Nanobody mutations against an Actinomycetes polyketide cyclase / lipid transport protein

The target is a polyketide cyclase / dehydrase and lipid transport protein from Actinomycetes; the binder is a nanobody.

Target sequence: MPKNLEATVDILAAPERVWQIVSDLSRMPEFSPMTRKMIPLGTPKAGTWTVNWNKDGWKVWPTSSRIVRFEPEREFAFRMNENGTTWSFTLEPIANGTRLTERRDVSAGVRWPVRKVIDTVLGGEPAFEENLLDGMKKTLAAIKAAAEAA

Starting nanobody, the first template: QVQLVESGGGLVQPGGSLRLSCAASGSIIEDYSMGWYRQAPGKQRELVAHILPPGSTNYADSVKGRFTISRDNAKNTVYLQMNSLKPEDTAVYYCNEYVGPGGPGGEYPALPGASWGQGTQVTVSS

Predicted structure:
Amino acid sequence: MPKNLEATVDILAAPERVWQIVSDLSRMPEFSPMTRKMIPLGTPKAGTWTVNWNKDGWKVWPTSSRIVRFEPEREFAFRMNENGTTWSFTLEPIANGTRLTERRDVSAGVRWPVRKVIDTVLGGEPAFEENLLDGMKKTLAAIKAAAEAA
Amino acid sequence: QVQLVESGGGLVQPGGSLRLSCAASGSIIEDYSMGWYRQAPGKQRELVAHILPPGSTNYADSVKGRFTISRDNAKNTVYLQMNSLKPEDTAVYYCNEYVGPGGPGGEYPALPGASWGQGTQVTVSS
């Protein structure tokens, strides 16, 4: 069974600053492991498509998403078309900063062909999900570093 | 679970054209990323083209400018228009979902779905 994933980091920066970084899709390559570009097709808002270019070594491949929530200084969420999962960044004000949480939401399910690839090629759901969680933590650490830089 | 049925193959002379169809049932594929693949005798199955829900397309270098992938959401169908056909295009053609298990980080390359239909034979005789 696919599991929802969550990782959280506390950032010594105001939610406004963290939002400017997280919502700037042109900066996604700085934070995500293999993202080369994430291009909104129009002004980012609920309903806006993105087209994404990804790279791992010599392989380059496109993916796409639809922004499902875009609430300044609160939440940015999008659904990946190639698997049906929803990913989000949620900002919460805290004393002296912002709590940033990244989530993978699989409540709508993960389509069977994707689950089969995970099971047969990628070592099964537990190993795959552990790798995703590690990537999420790296992304959050990179965003924290950028937000806390002078 | 989606069922995909390929059709439209046949025998054609070099320089000819064919349009392949990939009819989907069991699920609405409007928001699915879809691809055409082909397998020539004795060769590995290879990507021919992808189409993403926003309309973005990608093609293998060997078919760029000659092949066009498209979709008709009202018919729940994906097409491959093949023009200027060459003997090298002879293969069984398959459609499949273009799936990727990763998130926004692109942690894993997108791949074809795990199940394949029967495909449709395209033969370009020299």

Every structure and every binding outcome described here was computed, not measured in a laboratory.

1. What happens if S33T in CDR1 is combined with G113A and S115N in CDR3? In the template, binder S33 hydrogen-bonds to target E82 and rests against it, while G113 and S115 only graze P113 and W112. The design is predicted to be strongly deleterious, so the template stays. The model gives no reliable placement for the new residues. Threonine keeps serine's hydroxyl but is bulkier, so crowding beside E82 is one possible cause; the contacts cannot confirm it.

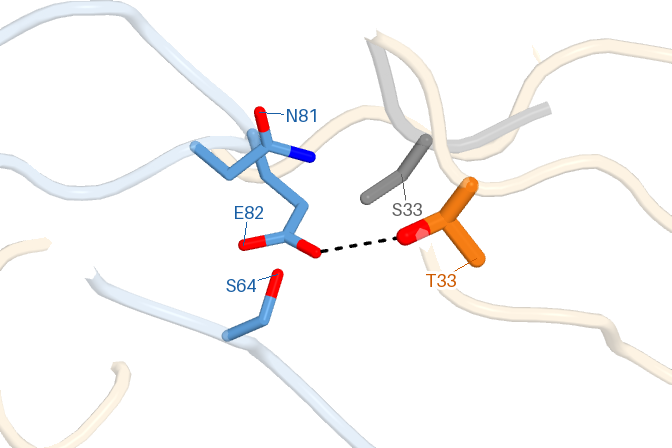
S33T on the binder, with target residues S64, N81 and E82; the old side chain is gray, the new one orange and the target's residues blue. Only one of the repeated predictions is pictured each time, with dashes for its possible hydrogen bonds; the description keeps to bonds found in a majority of the models.

2. Can P53I in CDR2 be joined to Y98F + G102F in CDR3? Binder P53 sits against target W49 and N81. The Y98 side chain hydrogen-bonds to the backbone of P62 and also touches E82, and G102 offers a backbone hydrogen bond to N83. By the score this design is far inferior to the template, which is kept. Its new contacts cannot be read with confidence. Phenylalanine lacks tyrosine's hydroxyl, so Y98F probably gives up the bond to P62, though the three mutations are not separated.

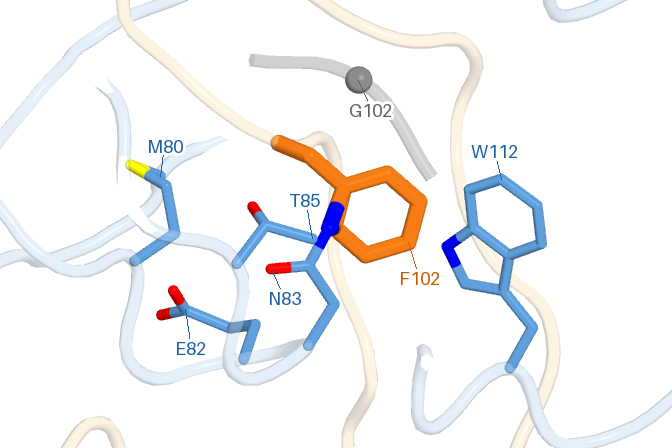
G102F on the binder, with target residues M80, E82, N83, T85 and W112.

3. How does the template respond to V99L + E107V, both in CDR3? V99 lies against target V114, and E107 lies against L132. A predicted loss follows, plain rather than large, and neither mutation is carried forward. The modelled pose is too uncertain to show what L99 and V107 touch. Both new side chains are nonpolar, as are V114 and L132, so simple polarity does not explain the result.

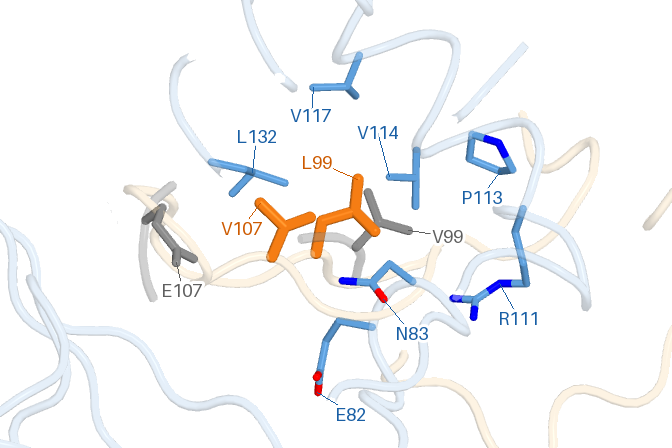
V99L and E107V laid onto the template's pose, with target residues including R111, V114, V117 and L132.

4. What do G100A + P101L + A110V do, all in CDR3? The backbone of G100 hydrogen-bonds to the backbone of target E82 and to N83. P101 packs among I118, L122 and F128, while A110 only skims W61. Here there is a clear predicted gain, and all three mutations enter the template. A100 keeps the backbone bonds, L101 touches F128, and V110 has no lasting contact. The pose also shifts: D31 (through its backbone) and S33 now hydrogen-bond to N81, while Y98, E107 and Y108 lose their packing on P62, L132 and F128 respectively. Leucine's larger nonpolar side chain may suit F128, but the shift prevents crediting any one mutation.

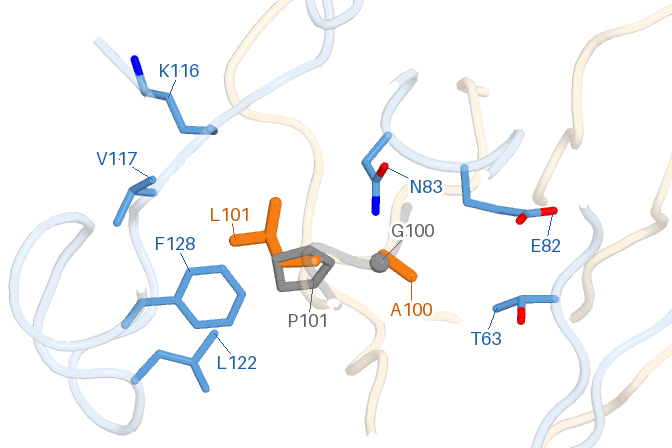
P101L and G100A on the binder, with target residues including E82, N83, L122 and F128.

5. With that new template, what follows from V99L + L101G + E107T in CDR3? V99 touches target V114 and L101 touches F128. E107 now reaches T63 and M80 and hydrogen-bonds to N83, but its negative charge lies close to that of E82. The design is predicted to be severely deleterious, and the template is unchanged. No dependable new contacts emerge. Glycine has no side chain to offer F128, which may account for part of the loss; removing the like charge at 107 does not rescue the combination.

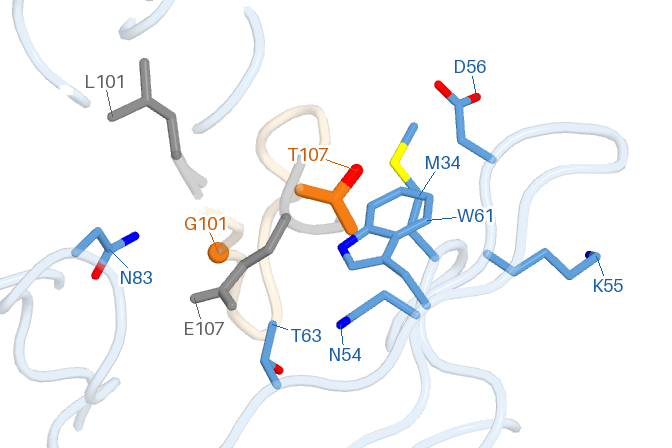
E107T and L101G on the binder, with target residues including M34, N54, W61, T63 and N83.

6. Could larger side chains serve at the edge of the interface, as in D31Q + P109W + P112W? D31, in CDR1, hydrogen-bonds to target N81 through its backbone. In CDR3, P109 packs against W61, and P112 comes only marginally near K116. The score puts this design far below the template, which remains in place. Where the new residues settle is unclear. Two bulky tryptophans replacing compact prolines may not fit, although D31Q also removes a charge and its share is unknown.

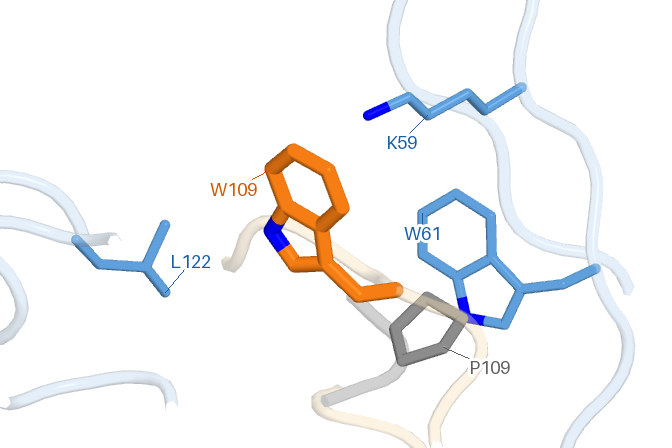
P109W on the binder, with target residues K59, W61 and L122.

7. What if the neighbouring CDR3 residues change together, as G106I + E107V? G106 comes just within reach of target M34. E107 touches T63 and M80 and hydrogen-bonds to N83, with its charge near that of E82. This pair is predicted to be beneficial, a plain gain, and both mutations join the template. I106 now packs on L132 and V107 on N54. Elsewhere, H50 gains a hydrogen bond to the backbone of P62 and D61 packs on W58, while Y98 loses its own bond to P62. The nonpolar match between I106 and L132 is a likely contributor, but the pair was not split. E107V also appeared in the losing V99L pair, so its effect may depend on context.

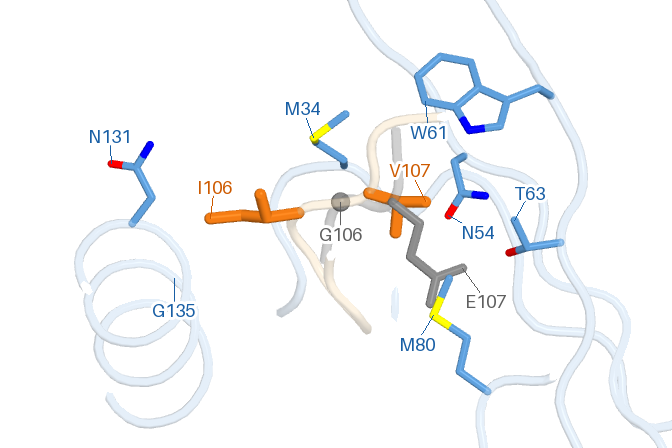
E107V and G106I on the binder, with target residues including M34, N54, T63, M80 and N131.

8. How well does the updated template tolerate L52P in CDR2 with Y108I in CDR3? L52 packs along target P62, T63 and S64, while Y108 sits against M34 and F128. A large predicted loss results, and neither mutation is kept. The model does not settle on a trustworthy arrangement. Isoleucine is nonpolar but has no aromatic ring to place against F128, a plausible cost; the contribution of L52P cannot be separated from it.

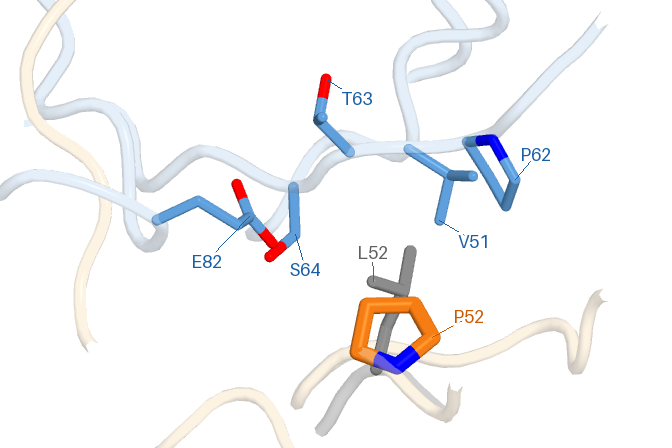
L52P laid onto the template's pose, with target residues V51, P62, T63, S64 and E82.

9. What is the effect of G103P + I106G in CDR3? G103 passes close to target M80, W87 and L132 without firm packing, and I106 rests on L132. The combination is far inferior by the score, leaving the template as it was. Its contacts are not resolved with confidence. I106G removes the whole nonpolar side chain facing L132, which probably hurts, but G103P may matter as much.

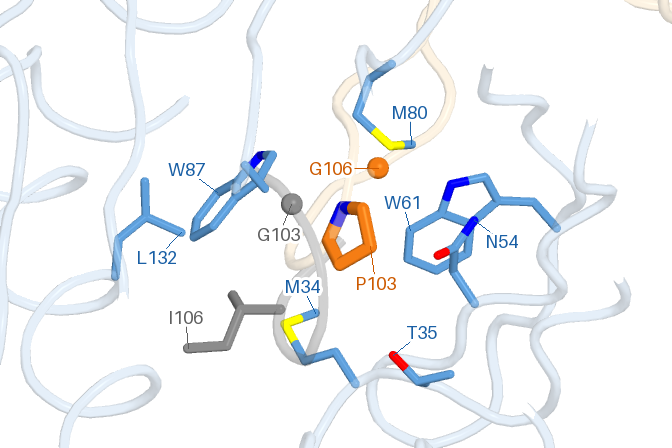
G103P and I106G on the binder, with target residues including M34, M80, W87 and L132.

10. Can P53V + P54Y in CDR2 work alongside G103V in CDR3? P53 packs on target W49, P54 lies among L41, W49 and V51, and G103 skirts M80, W87 and L132. The answer is a large predicted loss, and the template holds. No firm contacts can be assigned to the replacements. All three positions are already in nonpolar surroundings, so added bulk, especially at 54 and 103, is a likelier problem than polarity.

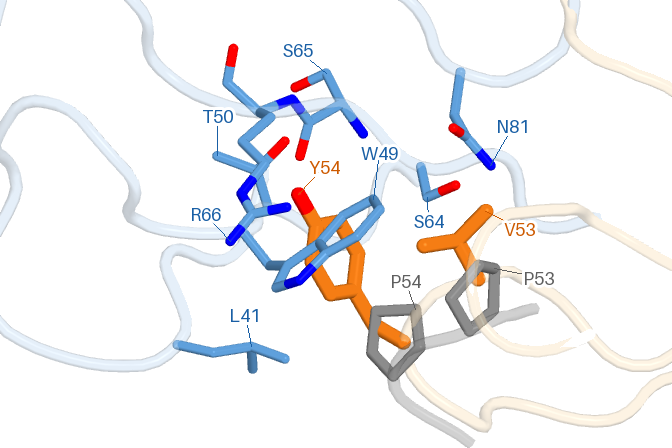
P54Y and P53V laid onto the template's pose, with target residues including L41, W49, S64 and N81.

11. What do V99A + Y108D change in CDR3? V99 packs on target V114; Y108 packs on M34 and F128. The design is predicted to be strongly deleterious and is set aside. This time the contacts are legible: A99 only brushes E82 and V114, and D108 moves onto V117. Y98 regains its bond to the backbone of P62, but H50 loses its bond there, N58 loses one to the backbone of V60, and D61 leaves W58. A charged aspartate is probably a poor substitute for tyrosine among nonpolar residues.

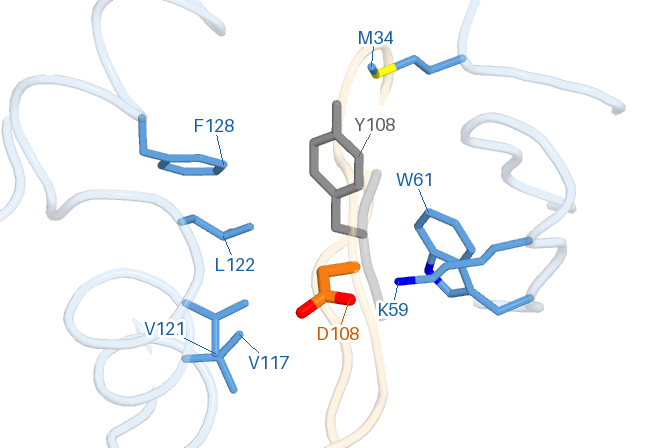
Y108D on the binder, with target residues including M34, W61, V117, L122 and F128.

12. How does P53I in CDR2 fare with L101A in CDR3? P53 sits on target W49, while L101 fills the space beside I118, L122 and F128. It brings a plain predicted loss, so the template carries on unaltered. I53 touches W49 and N81; A101 keeps I118 and F128 but not L122. Y98 regains its bond to P62 and the backbone of P104 bonds to S32 and T35, yet D31 and S33 lose N81 and H50 loses P62. Alanine's smaller nonpolar surface may explain part of this.

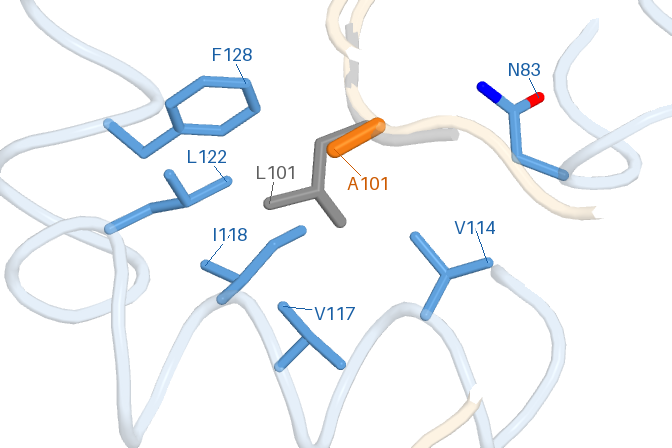
L101A on the binder, with target residues including V114, I118, L122 and F128.

13. Does L101A behave differently when its partner is P112G, also in CDR3? L101 again begins against target I118, L122 and F128, and P112 barely meets P113 and V117. This pair is also inferior by the score, by a plain margin, and the template is retained. A101 again loses L122, while G112 stays only near P113. S56 gains packing on V51, Y98 bonds to P62 and P104's backbone to S32, but H50 loses its bond to P62 and D61 its packing on W58. The smaller side chain at 101 is a reasonable common suspect, not a proven one.

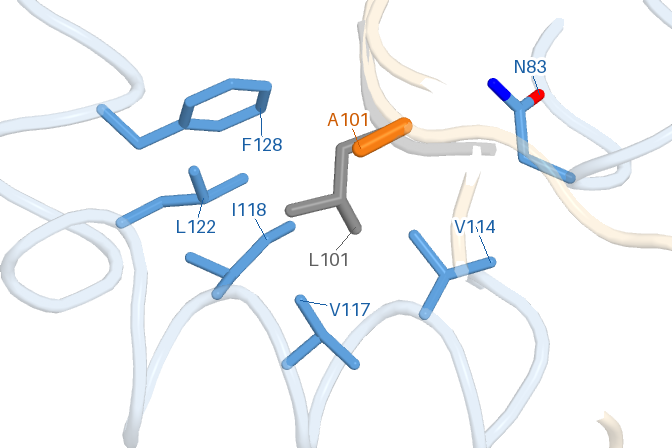
L101A on the binder, with target residues including V117, I118, L122 and F128.

14. What happens with P54M in CDR2 plus A100Y + G105Y in CDR3? P54 packs on target L41, W49 and V51. The backbone of A100 hydrogen-bonds to E82 and N83, and that of G105 to M34. The predicted loss is large, and none of the mutations is adopted. The new interface cannot be placed reliably. Tyrosine is much larger than alanine or glycine, so crowding near these backbone bonds is a fair inference.

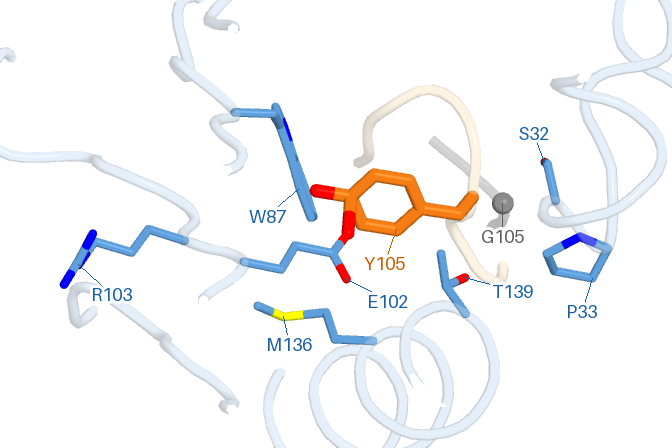
G105Y on the binder, with target residues including S32, P33, W87 and E102.

15. Can S33T in CDR1 be combined with G103K + I106P in CDR3? S33 hydrogen-bonds to target N81 and E82, G103 lies near M80, W87 and L132, and I106 packs on L132. The design is predicted to be highly deleterious; the template does not change. The model leaves the new contacts unresolved. Lysine brings a positive charge towards a largely nonpolar patch, which may be costly, though the other two mutations could contribute.

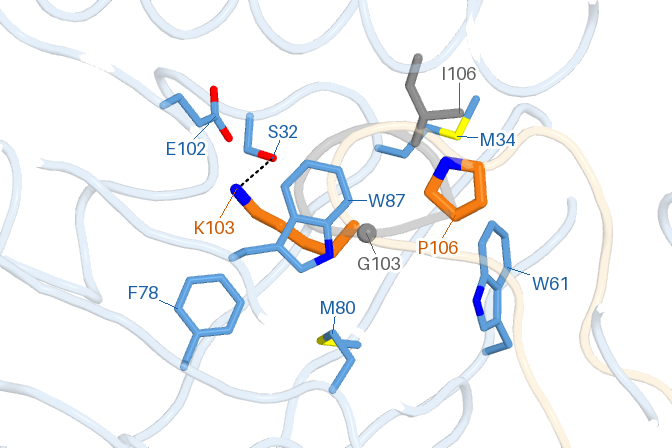
G103K and I106P on the binder, with target residues including M34, F78, M80 and W87.

16. And what of Y98P + G103E + G113A, all in CDR3? Y98 packs on target E82, G103 runs beside M80, W87 and L132, and the backbone of G113 hydrogen-bonds to that of P113. By the score the design falls far short of the template, which stands. Its pose gives no clear new contacts. Glutamate would put a negative charge near the nonpolar patch, a likely penalty, but the effects of the three mutations remain entangled.

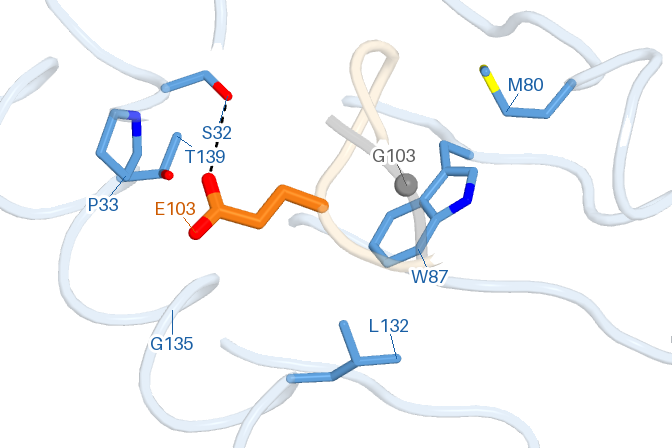
G103E on the binder, with target residues including M80, W87, L132 and G135.

The best design is therefore the template formed by G100A + P101L + A110V and then G106I + E107V, with a large predicted gain over the starting nanobody.

Final sequence: QVQLVESGGGLVQPGGSLRLSCAASGSIIEDYSMGWYRQAPGKQRELVAHILPPGSTNYADSVKGRFTISRDNAKNTVYLQMNSLKPEDTAVYYCNEYVALGGPGIVYPVLPGASWGQGTQVTVSS

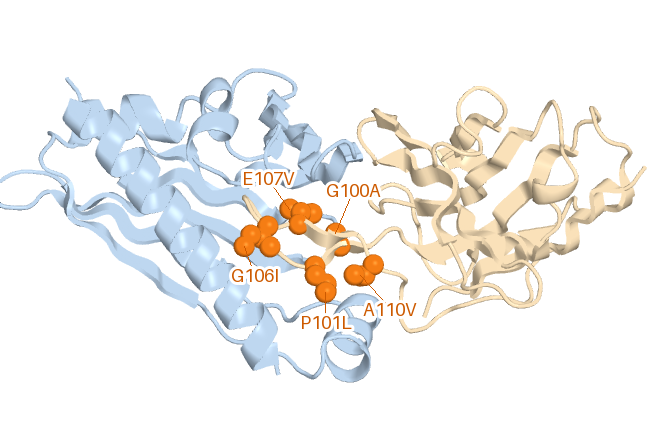
The whole final complex, with the target pale blue, the binder pale orange and the side chains that differ from the start shown as orange spheres.

What does this target want from a binder? The predictions favor a nonpolar CDR3 surface: leucine at 101 against I118, L122 and F128, and isoleucine at 106 against L132. Both arrived in winning combinations, and designs that shrank either side chain lost, always with other mutations present. Valine at 107 is favored beside I106, but not shown to help alone. Tyrosine at 108 suits M34 and F128; isoleucine and aspartate there both came in losing designs.

Small residues matter too. Alanine at 100 keeps its backbone bonds to E82 and N83, and glycine is the safer choice at 102, 103 and 105. At 103, proline, valine, lysine and glutamate all appeared in heavily losing combinations, so avoid bulk and charge there, while remembering that none was tested alone.

Around these, keep S33 for N81 and E82, L52 for P62, T63 and S64, and the prolines at 53 and 54 for the nonpolar surface around W49. V99 and Y98 are also best left alone, since every design that changed them lost. E97, never varied, pairs its negative charge with R111 and is sensibly preserved.